# Side-chain swaps in a nanobody against a Limnohabitans copper-binding protein

Target, a copper-binding protein from an unclassified Limnohabitans: MVKFLKPMLSVLVLCGGLSCGMTGMAQTAPQTPQTRSSAAAFTEAEVKKVDLSTGKVTLRHGEIKSLDMPPMTMVFTVKDKSLLQGVVAGDQVRFVVVSENGKLVITELVK

Starting nanobody: EVQLVESGGGLVQAGGSLRLSCVASGITSSLERAAWYRQPPGNERDWVATITLKKIMYADSVKGRFTVSRDNAKNTLYLQMNSLEPEDTATYYCWDRTSKIWGQGTLVTVSS

The predicted pose of the binder on its target:
């Protein structure tokens, strides 16, 4: 009758003490700590222009909190030109940008 | 209402210097987290420098030539621009993170 209660209270069955090297991580709490590294880094954008030959993309992006950068349209350089394959003007994308020695470089870009 | 007003732009020869000011007015704005951007004629707006409570970051293209400073008593952000090059020609904008507003911009023209 209370079978669904057992799954939600799987804490008894999920004895983390026996799971060497996983305790504090694979807890059934919805959060897995090591998989969250990029959550705050993704930014939504619309692609305005793609230049595969130079590895540049023009994005109308939302706020980039990690850089305190407001929503704007800006040209970015991608770390790897393969990130732009299949990307065309008008696409809605999510991306990660970092500052490398004062240069803003896109390290991830996905539809 | 918070307003940002940039000033100090103008025409200068290559190798010259200018000091830009961004004055915040209205409801108490500290410019504690603020930035300078620039928009060259016919191009997209580009990042110049960011100031936070902990650090100041510069775009590689201006590092060593431009200096950001802040005067909290005057609610003013400064951009000291030295060794100016024609490529520095742009409208310069102040951005305030707290109020999430842009200034109106001040034009800098660097002639060769």
């Amino acid at each position: 009758m209370v079978k669904f209660l057992k799954p939600m209270l799987s804490v008894l069955v999920l004895c983390g003490g026996l799971s060497c090297g996983m305790t504090g991580m694979a807890q059934t709490a919805p959060q897995t700590p090591q998989t969250r590294s990029s959550a705050a880094a993704f930014t939504e954008a619309e692609v305005k222009k793609v230049d595969l030959s130079t590895g540049k993309v023009t994005l109308r992006h939302g706020e980039i909190k990690s850089l305190d950068m407001p929503p704007m349209t800006m040209v970015f350089t991608v770390k790897d030109k393969s990130l732009l394959q299949g990307v065309v003007a008008g696409d809605q994308v999510r991306f990660v940008v970092v500052s490398e020695n004062g240069k803003l470089v896109i390290t991830e870009l996905v539809k | 209402e918070v307003q940002l007003v940039e000033s100090g732009g103008g025409l200068v020869q290559a190798g010259g210097s200018l000091r830009l000011s961004c004055v915040a007015s209205g409801i108490t704005s500290s410019l504690e987290r603020a930035a300078w951007y620039r928009q060259p004629p016919g191009n997209e707006r580009d990042w110049v420098a960011t100031i936070t409570l902990k650090k100041i970051m510069y775009a590689d293209s201006v590092k060593g030539r431009f200096t950001v400073s802040r005067d909290n008593a005057k609610n003013t952000l400064y951009l000291q621009m030295n060794s100016l090059e024609p490529e520095d020609t742009a409208t310069y904008y102040c951005w305030d993170r707290t109020s999430k507003i842009w200034g109106q911009g001040t034009l800098v023209t660097v002639s060769s």

Numbering runs sequentially along each chain, without an antibody scheme. All structures and outcomes here are computed predictions, untested by experiment.

The site centred on the target's D68–P70 loop and nearby strands. Binder Y37, W95 and W102 rested against target P70, and binder R97 formed a salt bridge with target D68. Framework residues E44, R45 and W47 added packing, while binder D60 shared a backbone hydrogen bond with target G102.

## R33Q and A59V

The first variant changed R to Q at position 33 in CDR1 and A to V at position 59 in CDR2. The old residues grazed target D68 and G102, respectively. The modelled interaction got much weaker, with no reliable pose. Removing a positive charge near D68 may have contributed.

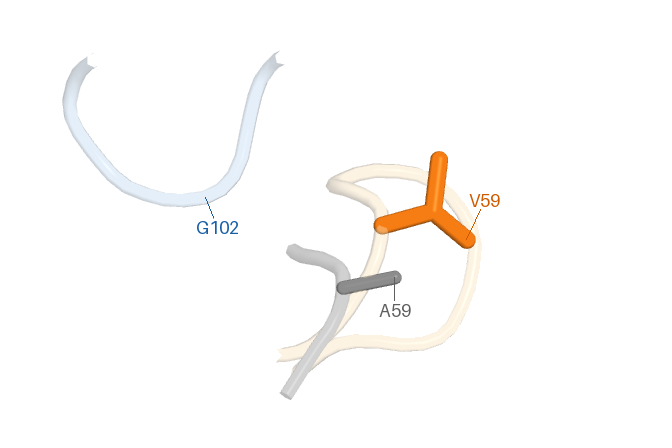
A59V near target G102, with the old side chain gray, the new one orange and the target blue. These views use one predicted model apiece and draw its polar contacts as dashes; the text counts only contacts that most of the models share.

## T52A and R97Y

T became A at position 52 in CDR2, and R became Y at position 97 in CDR3. The threonine had brushed target D68, the arginine's salt-bridge partner. Predicted binding weakened sharply. No dependable pose emerged, possibly because tyrosine cannot pair charges with D68.

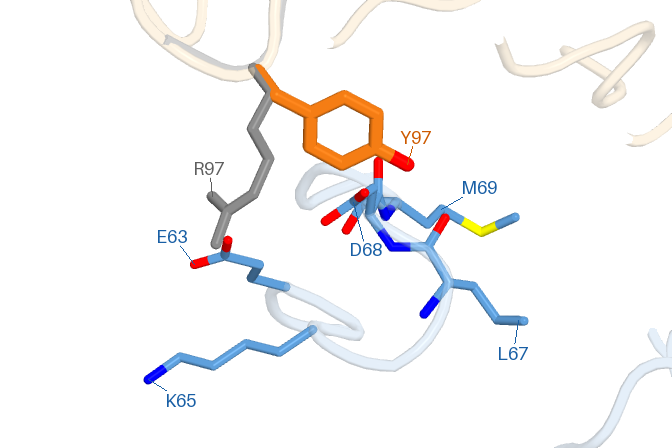
R97Y overlaid on the earlier pose, near target E63 and D68.

## A59L and R97Y

A to L at position 59, at the edge of target G102, accompanied R to Y at position 97, the partner of target D68. The modelled interaction was again far weaker and the pose uncertain. Suspicion fell on the shared tyrosine, though it was never tried alone.

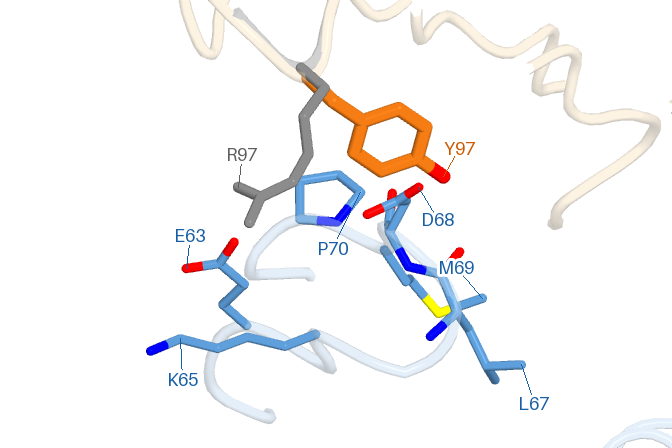
R97Y on the earlier pose, beside target E63, D68 and P70.

## R33Q, T52F and Y58R

This variant combined R to Q at position 33, T to F at position 52 and Y to R at position 58. The first two positions skimmed target D68, the third target G102. Computed binding dropped steeply. Without a trustworthy pose, the cause stayed unclear.

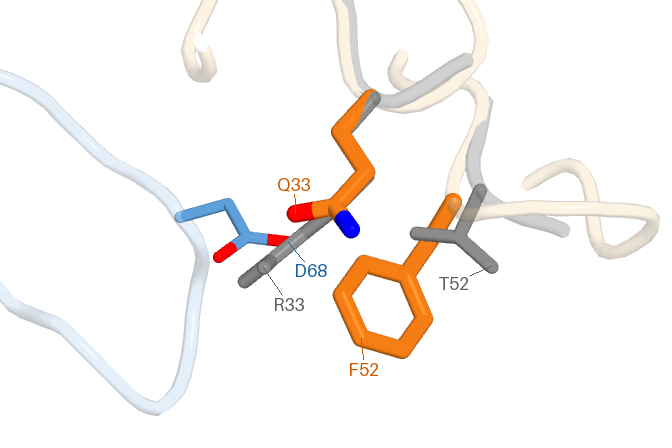
T52F and R33Q on the earlier pose, near target D68.

## Y58L and A59Y

Two CDR2 residues that lightly touched target G102 changed: Y to L at position 58 and A to Y at position 59. The modelled interaction got weaker. Both replacements still grazed G102, so the contacts did not explain the loss.

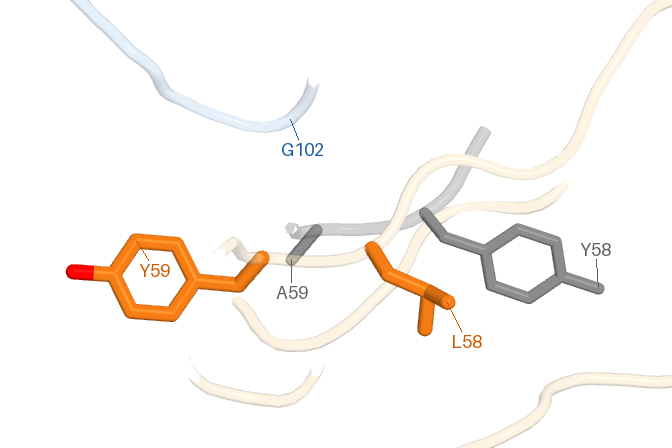
Y58L and A59Y beside target G102.

## T50V, T52A and Y58V

The swaps were T to V at position 50, T to A at position 52 and Y to V at position 58, where the binder brushed target L67, D68 and G102, respectively. A much weaker modelled interaction followed, with no reliable pose. Losing the hydroxyl groups may have unsettled CDR2.

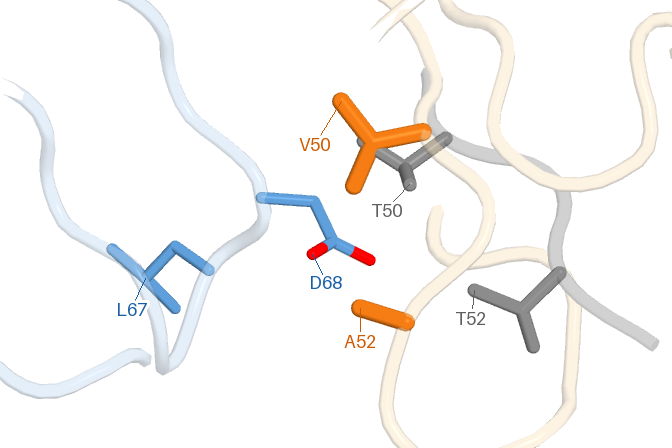
T50V and T52A on the earlier pose, near target L67 and D68.

## T52V and R97K

T to V at position 52 and R to K at position 97 replaced a marginal neighbour of target D68 and its salt-bridge partner. Predicted binding was far weaker. Yet V52 still grazed D68, and K97 bridged both target E63 and D68, suggesting that charge pairing alone was insufficient.

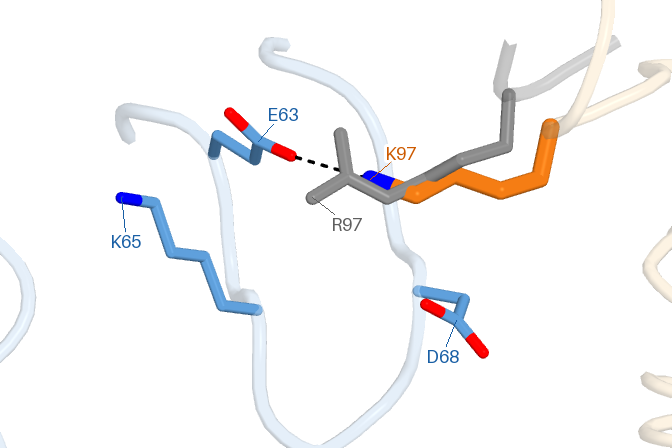
R97K among target E63, K65 and D68.

## Y58H and W95I

Y became H at position 58, which skimmed target G102, and W became I at position 95, which lay against target P70. The modelled interaction weakened greatly, leaving the pose uncertain. Proline stacks well on aromatic rings, so isoleucine may have removed an important support.

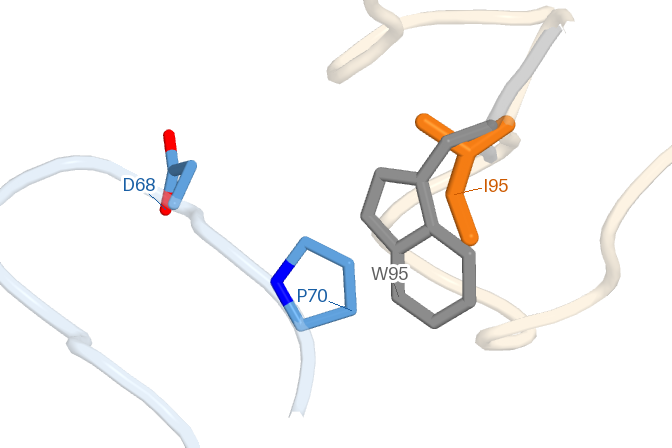
W95I on the earlier pose, near target D68 and P70.

## S30T, Y58S and K100R

Still on the starting design, S became T at position 30, Y became S at position 58 and K became R at position 100. Binder Y58 had grazed target G102, and the others lacked steady contacts. The modelled interaction got stronger, making this the running best. R100 formed a salt bridge with target E63, a plausible contributor, while contacts at the other two positions were unchanged.

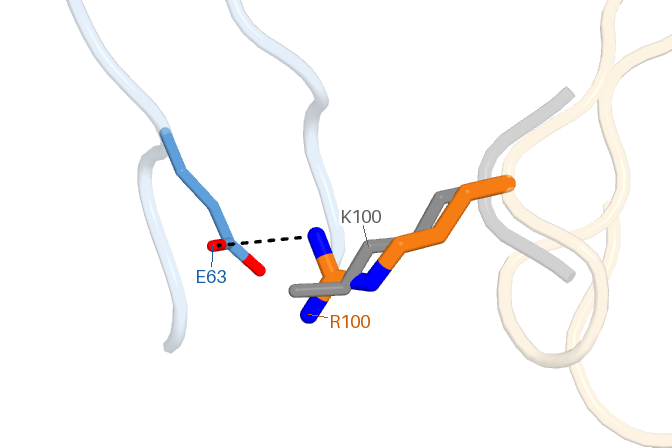
K100R beside target E63.

## R97A and T98D

Next came R to A at position 97, which by now bridged target E63 and D68, and T to D at position 98, which had no steady partner. Predicted binding fell far below the running best. A97 touched D68 without either bridge, and binder Y37 and E44 lost some packing, although binder R33 gained some. A more negative CDR3 probably suited this acidic patch poorly.

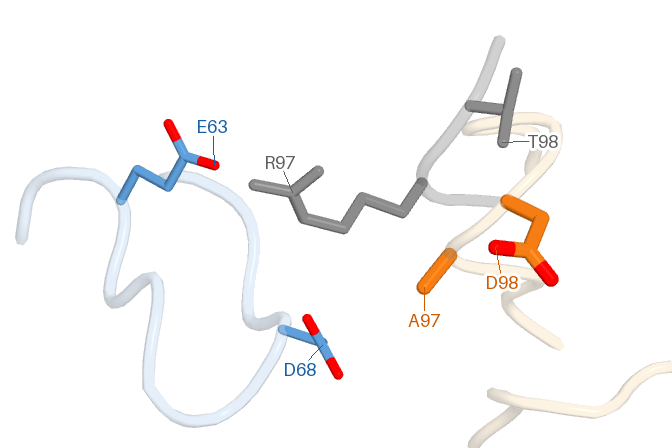
R97A and T98D near target E63 and D68.

## M57R and R100K

M to R at position 57, previously without steady contact, came with R back to K at position 100, which had bridged target E63. The modelled interaction strengthened, and both swaps were carried forward. K100 lost the bridge, but R57 lay against target L67 and hydrogen-bonded to its backbone. This CDR2 anchor probably outweighed the loss.

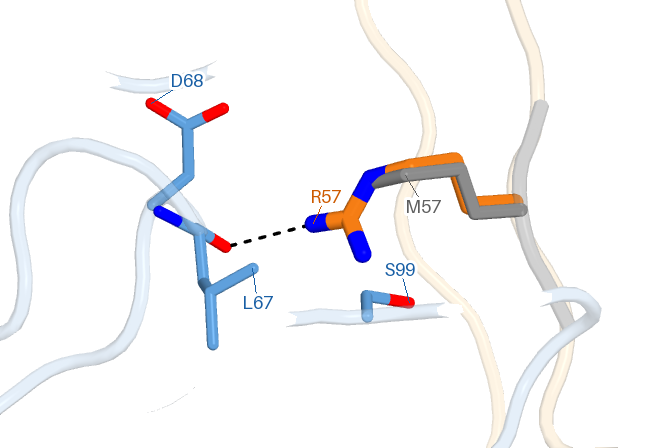
M57R near target L67, D68 and S99.

## T50E, R57K and A59F

This variant changed T to E at position 50, R to K at position 57 and A to F at position 59. Binder T50 had brushed target L67 and D68, R57 had held L67, and A59 had grazed target G102. Computed binding became much weaker, with no dependable pose. Repulsion from D68, a lost anchor or crowding could each have contributed.

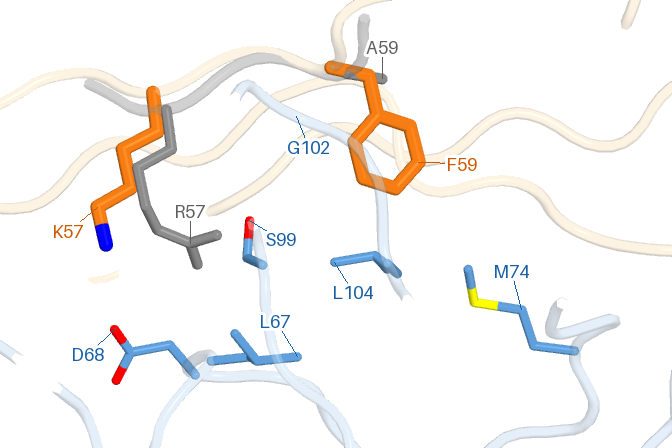
R57K and A59F on the earlier pose, near target L67, G102 and L104.

## T28G and L31F

Two CDR1 residues without steady target contacts changed: T to G at position 28 and L to F at position 31. The modelled interaction stayed about level, and the running best stood. Neither replacement engaged the target.

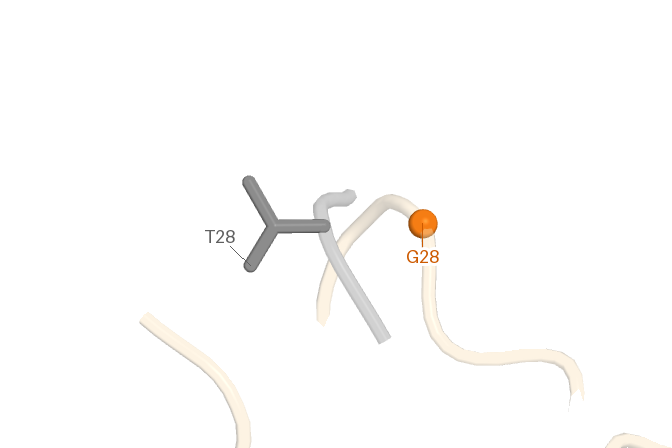
T28G, with no target residue close enough to draw.

## L31F and L53P

L to F at position 31 returned with L to P at position 53. Neither leucine had a steady target partner. A stronger modelled interaction made this the running best. The new residues made no lasting contact either, but binder W47 gained packing against target M74, and binder K100 bridged target E63. The effect was probably indirect, perhaps through proline stiffening CDR2.

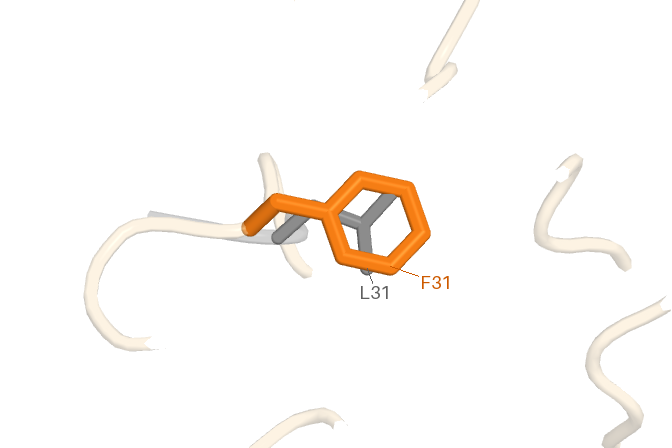
L31F, with no target residue within drawing range.

## S58N and R97N

S became N at position 58, beside target G102, and R became N at position 97, which bridged target E63 and D68. Predicted binding was essentially unchanged, and neither swap was kept. N58 still grazed G102, while N97 packed against D68 and hydrogen-bonded to it. A neutral donor apparently sufficed in this background.

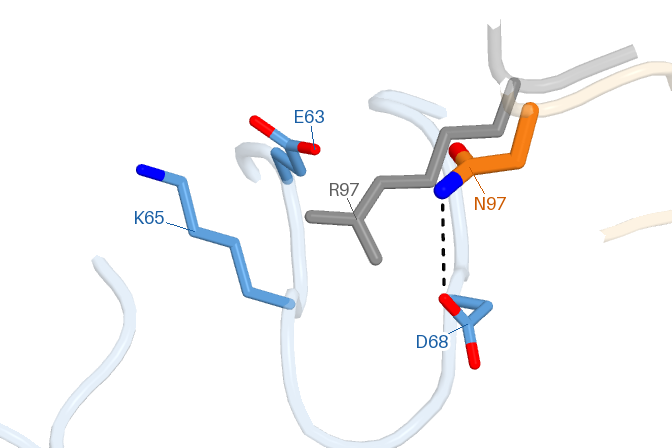
R97N among target E63, K65 and D68.

## T52S and R97P

T to S at position 52, which skimmed target D68, joined R to P at position 97, the partner of target E63 and D68. The modelled interaction got much weaker. S52 lost contact, P97 merely rested against D68, and binder R57 released target L67, although binder W95 gained a hydrogen bond to the D68 backbone. Proline offers no hydrogen-bond donor and may have distorted CDR3.

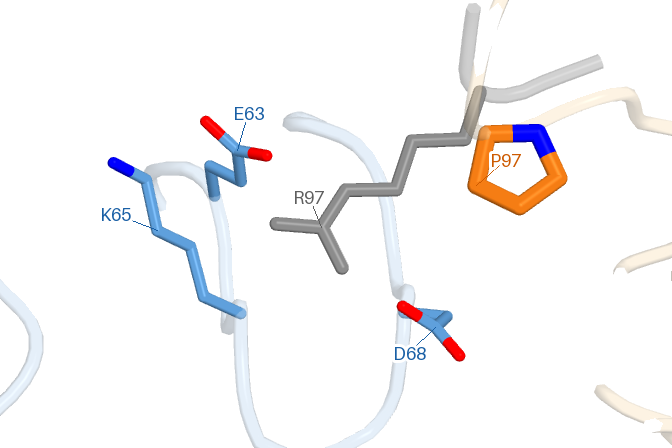
R97P near target E63, K65 and D68.

## R33G, A59I and K100Y

The swaps were R to G at position 33, A to I at position 59 and K to Y at position 100. Binder R33 now bridged target D68, A59 brushed target G102, and K100 bridged target E63. Predicted binding weakened drastically, and no reliable pose remained. Removing positive charges from the acidic patch was a likely cause.

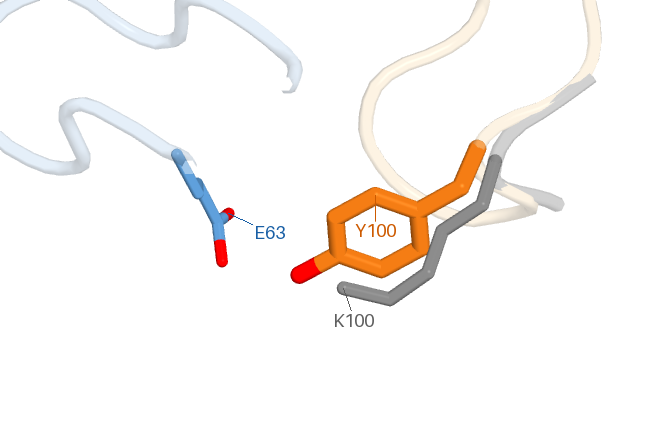
K100Y on the earlier pose, beside target E63.

## R33W, R57Q and R97K

R became W at position 33, Q at position 57 and K at position 97. These arginines had engaged target D68, L67 and the E63–D68 pair, respectively. The modelled interaction was far weaker. In a shifted pose, W33 only grazed D68, Q57 brushed target S99, K97 had no steady contact, and binder K100 lost its bridge. The arginines had probably helped hold the nanobody in place.

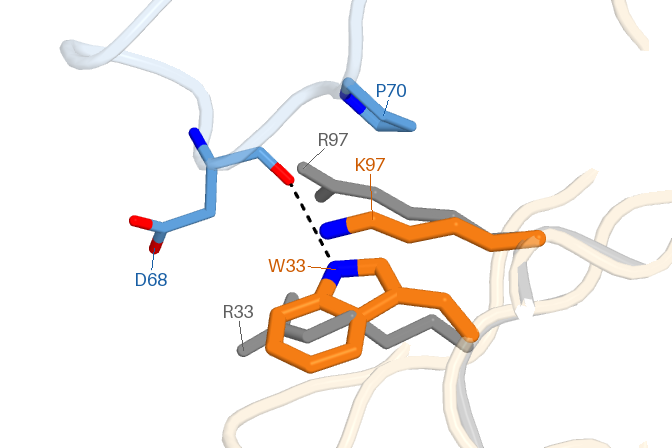
R97K and R33W near target D68 and P70, with the old binder overlaid on the new pose.

## The final design and what the target wants

The overall best design: EVQLVESGGGLVQAGGSLRLSCVASGITSTFERAAWYRQPPGNERDWVATITPKKIRSADSVKGRFTVSRDNAKNTLYLQMNSLEPEDTATYYCWDRTSKIWGQGTLVTVSS

It carried S30T, L31F, L53P, M57R and Y58S. Its modelled interaction was far stronger than at the start, with a confidently predicted interface.

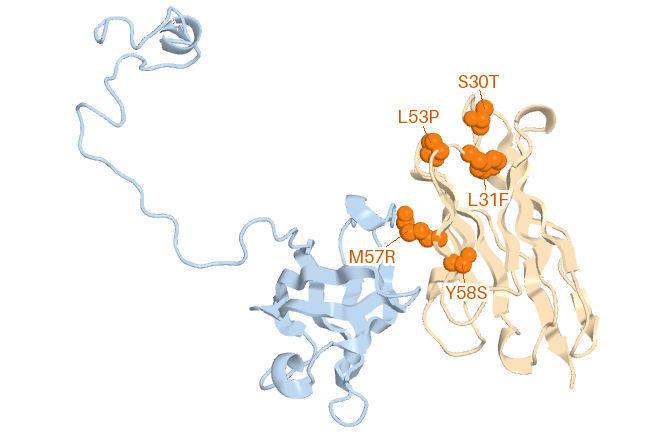
The final complex, with the target pale blue, the binder pale orange and side chains changed from the start as orange spheres.

The predictions favor aromatic binder residues at 37, 95 and 102 around target P70, framework packing from E44, R45 and W47, and a backbone bond from binder D60 to target G102. Of these, only W95 was ever swapped. They also favor arginine at binder position 57, reaching the target L67 backbone, and positive side chains at 33, 97 and 100, facing target D68 and E63. Asparagine was tolerated at 97 in one variant, whereas both lysine variants fared badly.

The predictions argue against stripping those polar contacts, adding acidic residues nearby or removing the ring at 95. Every variant that enlarged binder A59 or replaced T50 or T52 also weakened modelled binding, though always alongside other swaps, so even lightly touching positions deserve caution.